# Side-chain swaps in a nanobody modelled against a DUF4376 domain-containing protein

The nanobody covers a largely helical surface of a DUF4376 domain-containing protein from uncultured Paraglaciecola sp., where alanines and leucines lie beside glutamates and a short loop. Every structure and outcome here comes from computation, with nothing measured at the bench.

Target sequence: QKILELQAAYAAEIYANIDYDSKTWVADELAQEILAKVLSPGSVPLTQHWRDATETNYTVTHIYLQGLALAILTRNAPAEANLNSKVTLVNSATTEEAVNAITY

Starting nanobody: QVQLQESGGGLVQAGGSLRLSCAASGSISSFSYVGWYRQAPGKQREFVAISFAGLTLDAGSVKGRFTISRDNAKNTVYLQMNSLEPEDTAVYYCNVRKGRQFYWGQGTQVTVSA

Co-folded model of the target and the binder:
Amino acid sequence: QKILELQAAYAAEIYANIDYDSKTWVADELAQEILAKVLSPGSVPLTQHWRDATETNYTVTHIYLQGLALAILTRNAPAEANLNSKVTLVNSATTEEAVNAITY
Amino acid sequence: QVQLQESGGGLVQAGGSLRLSCAASGSISSFSYVGWYRQAPGKQREFVAISFAGLTLDAGSVKGRFTISRDNAKNTVYLQMNSLEPEDTAVYYCNVRKGRQFYWGQGTQVTVSA
């Protein structure tokens, strides 16, 4: 139960909208999957249509999306370490009270 | 299910270099996200270097001294560590993402003496 709560908080963080270049962008699971595909080595670096949080589409360059992806990674990489730390605390706790005190 | 095995750690003097390896049981070309993290005694685990879809990101704490790379033919992720400092002493872990799951190796100890 506690591990599921920690995983849900982690997911809420890593898939939240993200600020980049003075815009707020959708960065949910699907958006990140598409980023990985369009930025993969061997993909043709074409301009793309990308949606901000207000559902406005922008025509953006491949380099621009690389910057967006780096912003997402900068947020998400520490989150993975945080989840690992909290799950480790849960697995090492010996009382229900200690487990209940662990938060994301 | 992904199995990861780190190697290449050890004792090195300050200013020295090490290359860490992380062998994966599956094809690493299928992982868009691979990374190296480290954990010093008494501290939280922190990212060191991430590779995502051909992009790389380094933690500010390593100041460009470490380079992540992949060899898809060998199913291995590397971390080249140069200009090592005593503050780099930690257990180093590789991880990969598959779906919504992250997988960790068991870690390899790096100790940097003054």

Numbering is sequential along each chain and follows no antibody scheme. Swaps are always in the nanobody, and each round is compared with the reference, the best design so far.

## Round 1

G54->R + F102->H is predicted to weaken binding sharply. In the reference, CDR2 residue G54 grazes target P41, and CDR3 residue F102 rests against target E80. The variant cannot be placed reliably, so its contacts are unknown and neither swap can be singled out.

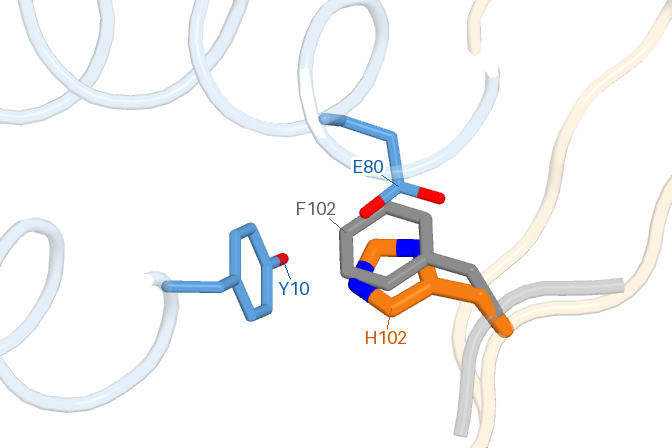
F102->H near target Y10 and E80, overlaid on the reference pose, with the old side chain gray, the new one orange and target residues blue. In every panel, a dashed line is a polar contact in that particular model; some don't hold up in repeat predictions, and the text doesn't count them.

## Round 2

With S32->L, the modelled interface improves. The CDR1 serine only brushes target A36, whereas leucine lies against both E33 and A36. The larger nonpolar side chain probably covers more of this helix, outweighing the loss of the contact between nanobody F102 and target E80. This design becomes the reference.

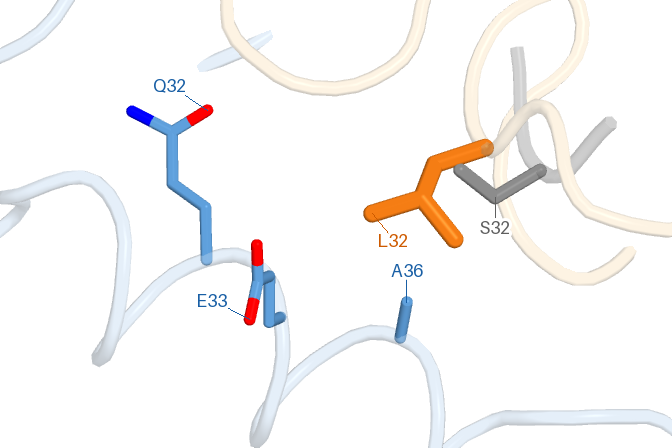
S32->L with target Q32, E33 and A36.

## Round 3

F52->E + L57->R greatly reduces predicted binding. In CDR2, F52 sits against target L35, A36, A69 and L73, and L57 against target L73 and T74. The variant has no dependable docked position. Placing charges on this mostly nonpolar patch is a plausible cause, although their separate costs are unknown.

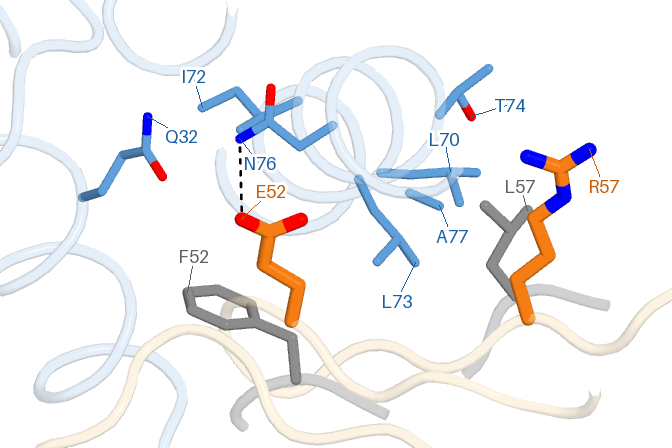
F52->E + L57->R with target Q32, L70, I72, L73, T74, N76 and A77.

## Round 4

T56->F + K98->R is predicted to strengthen binding. CDR2 position 56 only skims target L70 with either side chain. In CDR3, K98 has no lasting contact, but arginine forms a salt bridge with target E33, perhaps helped by its broader charged group. The bridge is a possible explanation, but the swaps are not separated, and both are carried forward.

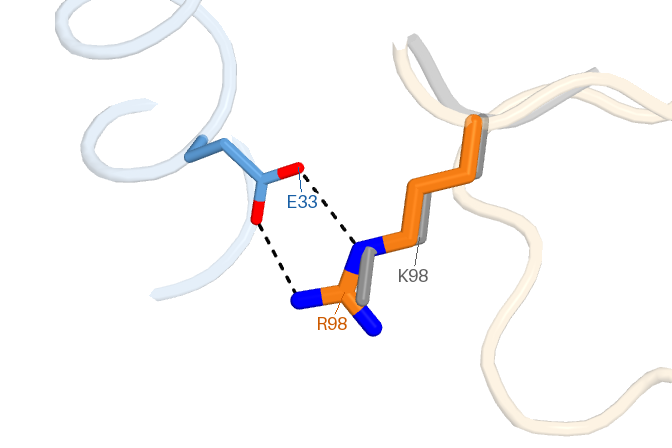
K98->R with target E33.

## Round 5

After F52->Y + F56->I, the modelled interface deteriorates markedly. Tyrosine keeps the contacts with target A36, A69 and L73, loses L35, and hydrogen bonds to the backbone of target Q32 and A36. I56 remains at the fringe of target L70. The extra hydroxyl may disturb a close nonpolar fit despite its new bonds, though the isoleucine could also contribute.

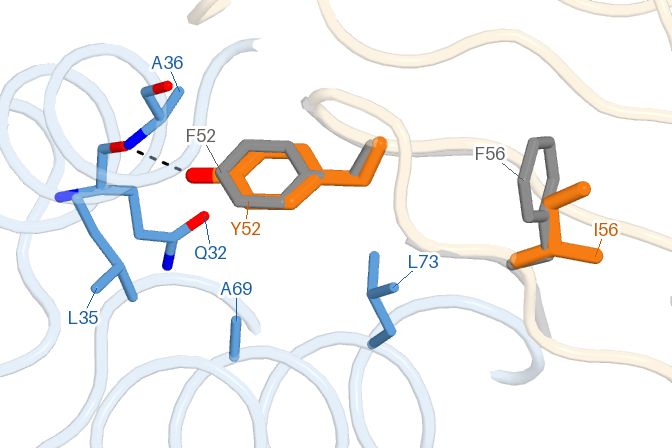
F52->Y + F56->I with target Q32, L35, A36, A69 and L73.

## Round 6

Predicted binding is much reduced by L32->I + L55->F. In the reference, L32 meets target E33 and A36, while CDR2 residue L55 meets target Q66 and L70. The variant's placement is uncertain. Both swaps remain hydrophobic, which suggests a problem of shape, from either isoleucine's branching near the backbone or phenylalanine's bulk.

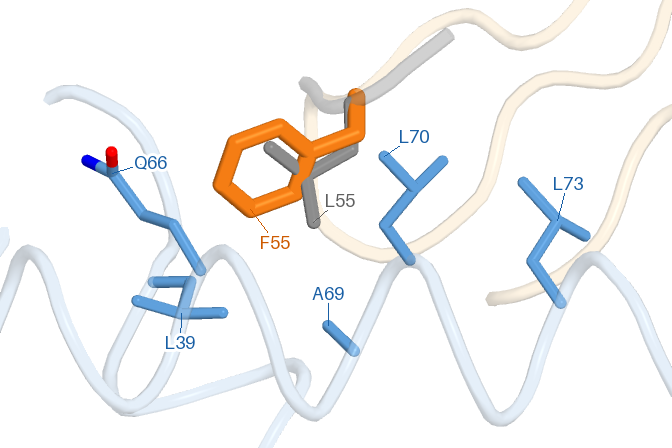
L55->F with target L39, Q66, A69, L70 and L73.

## Round 7

F52->V alone is predicted to weaken binding severely, and no credible complex emerges. Valine is probably too short to span target L35, A36, A69 and L73 as the ring does. Together with the glutamate and tyrosine variants, this suggests a site suited to a large, wholly nonpolar side chain.

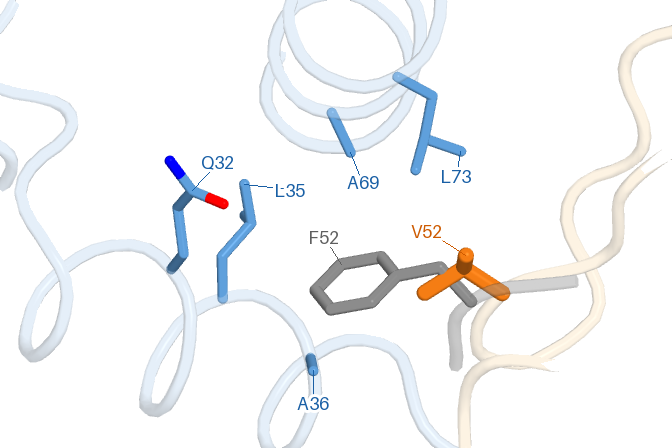
F52->V with target Q32, L35, A36, A69 and L73.

## Round 8

With F102->L, the modelled interface deteriorates substantially. F102 lies against target L83 in the current reference, while leucine touches E80 instead. Nanobody R97 gains contacts with target Y10 and I14, and nanobody R100 with target A11. However, N95 no longer leans on target E80, and R98 loses its bridge to target E33. In this setting, the ring may help hold CDR3 in a favorable arrangement.

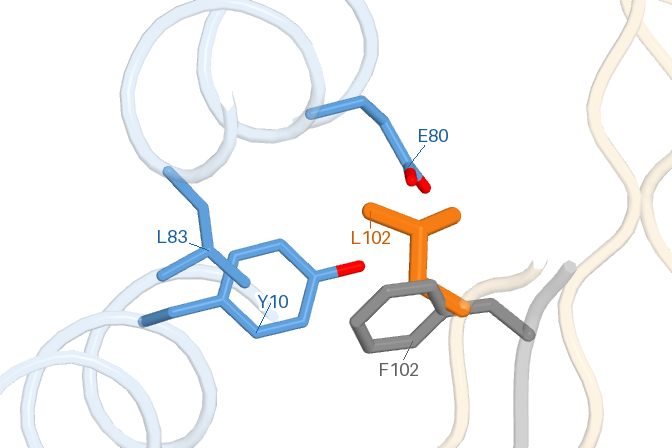
F102->L with target Y10, E80 and L83.

## Round 9

Y33->R + R98->K strongly reduces predicted binding. In the reference, CDR1 residue Y33 hydrogen bonds to target Q32 and rests on target L73, while R98 pairs with target E33. With no trustworthy model of the variant complex, the cost could come from losing the aromatic ring, the arginine's bridge or both.

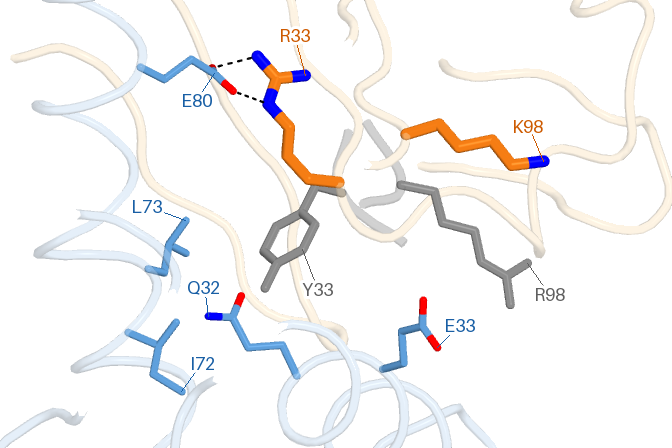
Y33->R + R98->K with target Q32, E33, I72, L73 and E80.

## Round 10

G54->F + R97->N is predicted to weaken binding considerably, leaving the docking unresolved. CDR3 residue R97 forms a salt bridge with target E80 in the reference, which a short, neutral asparagine cannot reproduce. Phenylalanine also replaces a flexible glycine beside target P41, so either swap could be responsible.

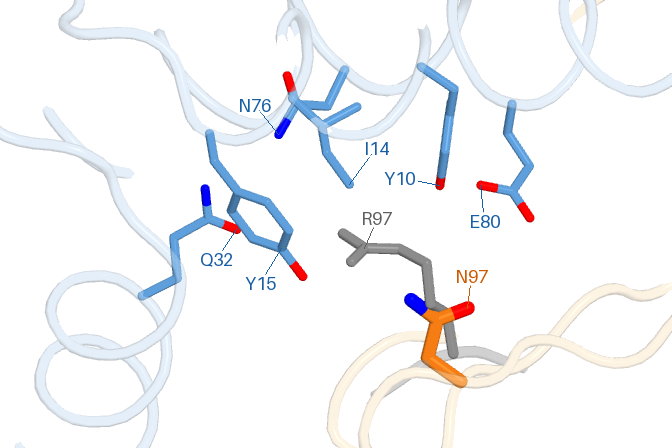
R97->N overlaid on the reference pose, with target Y10, I14, Y15, Q32, N76 and E80.

## Round 11

Predicted binding falls steeply with L57->F + F102->M. The reference sets L57 against target L73 and T74, and F102 against target L83. The variant has no reliable placement, so contacts cannot explain the loss. As in round 6, keeping side chains hydrophobic does not guarantee a fit.

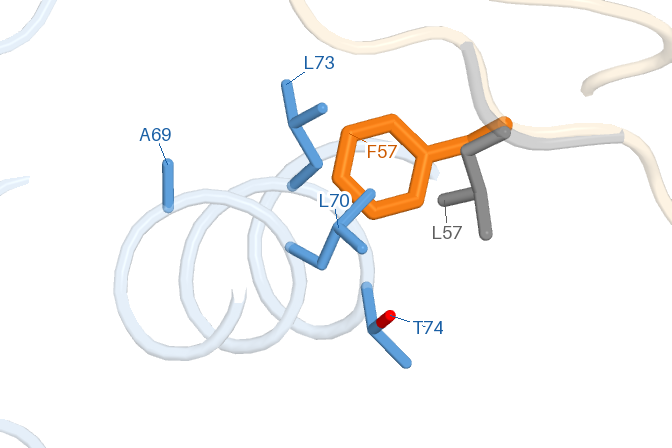
L57->F overlaid on the reference pose, with target A69, L70, L73 and T74.

## Round 12

N95->Y + F102->L improves the modelled interface. At the base of CDR3, tyrosine hydrogen bonds to target E80 and lies against it, as asparagine did. L102 makes no persistent target contact. Nanobody R97 gains close contact with target E80, while framework R45 loses target N84.

This variant differs from that of round 8 only by Y95, so tyrosine accounts for the turnaround when L102 is present. Its ring may supply bulk that the leucine lacks. Both swaps enter the reference.

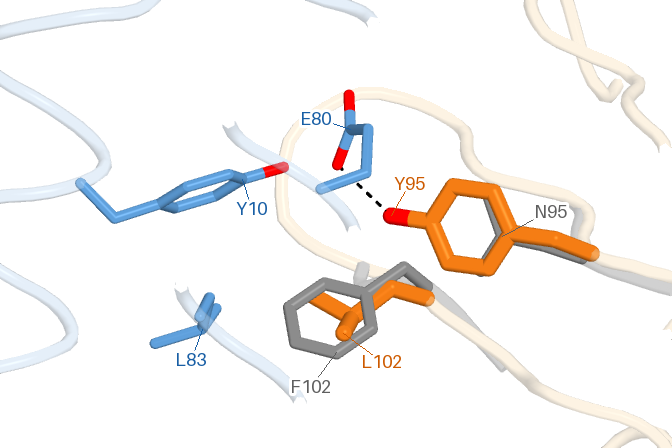
N95->Y + F102->L with target Y10, E80 and L83.

## Round 13

G54->S + Y95->N is predicted to weaken binding greatly. Serine sits more firmly against target P41 than glycine and hydrogen bonds to the backbone of target L39, partly through its own backbone. N95 keeps the hydrogen bond to target E80, but both it and R97 lose their packing there. New contacts from nanobody Y37, R97 and R100, to target E80, I14 and A11 respectively, do not compensate. The reversal restores the N95 and L102 pairing of round 8, although serine may share the blame.

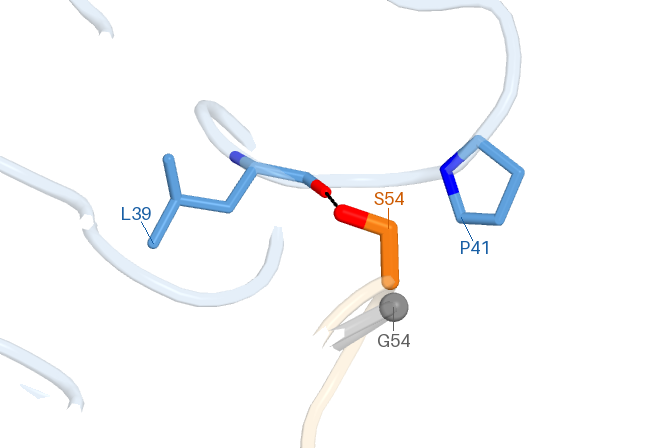
G54->S with target L39 and P41.

## Round 14

With G54->S + F56->T, predicted binding is essentially unchanged. Serine again bonds to the backbone of target L39 and rests against P41. Threonine, like phenylalanine, scarcely reaches target L70, and nanobody R45 regains target N84. The added contacts bring no net benefit, and the reference stays.

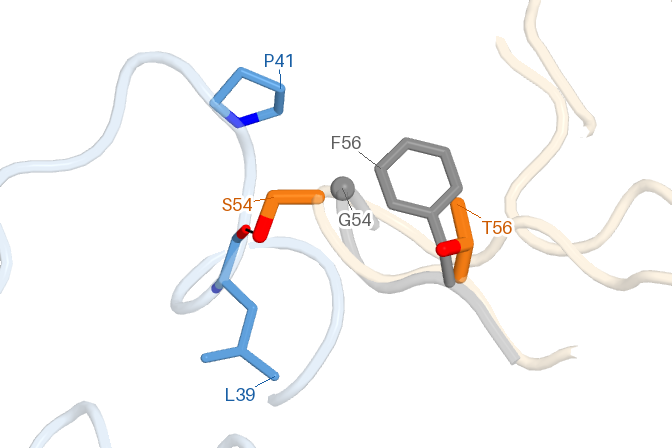
G54->S + F56->T with target L39 and P41.

## Round 15

G54->S on its own markedly reduces predicted binding. Serine still contacts target P41 and hydrogen bonds to the L39 backbone, but the bond between the two backbones is absent. Round 14 differs only in having T56, so serine's effect appears to depend on that neighbor, perhaps through the shape of CDR2. Contacts alone do not settle the matter, since round 13 has the backbone bond and still fares poorly.

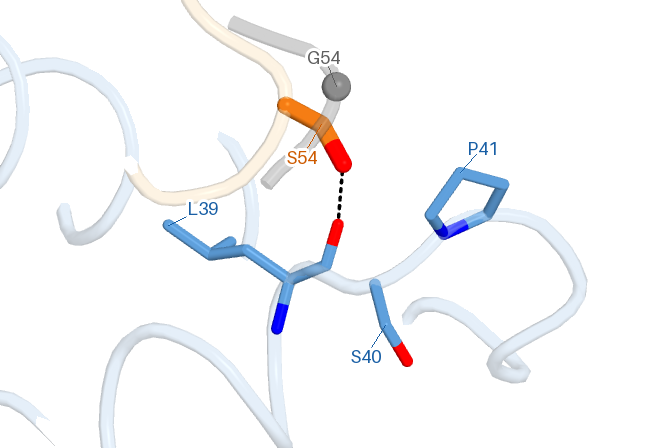
G54->S with target L39, S40 and P41.

## Round 16

L55->I leaves predicted binding about the same. Isoleucine meets target Q66 and L70 just as leucine does, suggesting that this spot accepts either shape of a medium aliphatic side chain. The reference keeps L55.

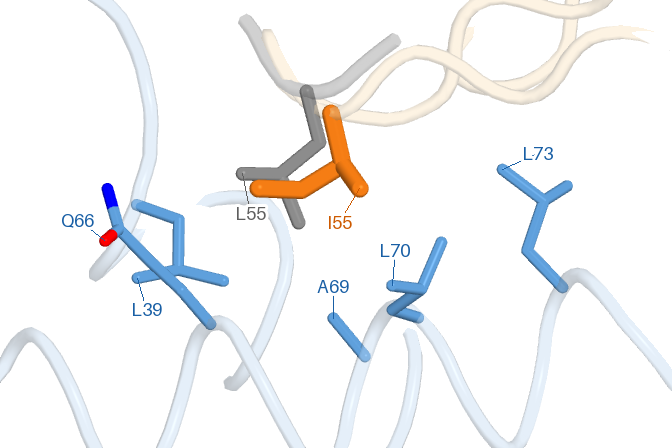
L55->I with target L39, Q66, A69, L70 and L73.

## Final design

The best design is that of round 12, carrying S32->L + T56->F + N95->Y + K98->R + F102->L. Its predicted binding is greatly improved over the start, and its interface is modelled with confidence.

Final nanobody: QVQLQESGGGLVQAGGSLRLSCAASGSISSFLYVGWYRQAPGKQREFVAISFAGLFLDAGSVKGRFTISRDNAKNTVYLQMNSLEPEDTAVYYCYVRRGRQLYWGQGTQVTVSA

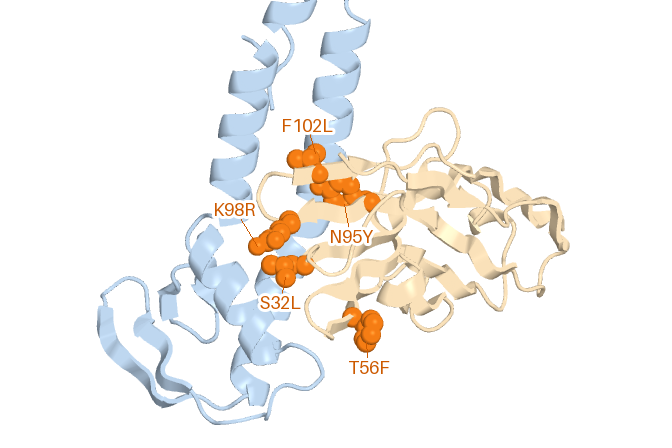
The final complex, with the target pale blue, the nanobody pale orange and side chains that differ from the start as orange spheres.

## What the target wants from a binder

The predictions favor nonpolar coverage of the target patch around A36, L39, A69, L70 and L73. Nanobody F52 is central, flanked by A53, L57 and either leucine or isoleucine at 55. Leucine at nanobody position 32 extends this coverage to target E33, and Y33 spans target L73 and E80.

Around target E80, the models favor side chains that combine bulk with polar bonding: tyrosine at 95, particularly alongside L102, and the salt-bridging R97, which also hydrogen bonds to target Y10. The G99 backbone bonds to target Y15. Nanobody Y37, F47 and I50 cover target A77, and W104 meets target N84, though none of these was varied. F56 and R98 are favored as a pair, but the R98 bridge to target E33 is not among the final model's main contacts.

The predictions argue against shrinking F52, adding polarity or charge to the nonpolar patch, and pairing L102 with N95. Variants with larger rings at 55 or 57 also fare poorly, though always alongside a second swap. Glycine is the safest choice at 54, where serine is tolerated only with T56, and extra hydrogen bonds alone do not ensure stronger predicted binding.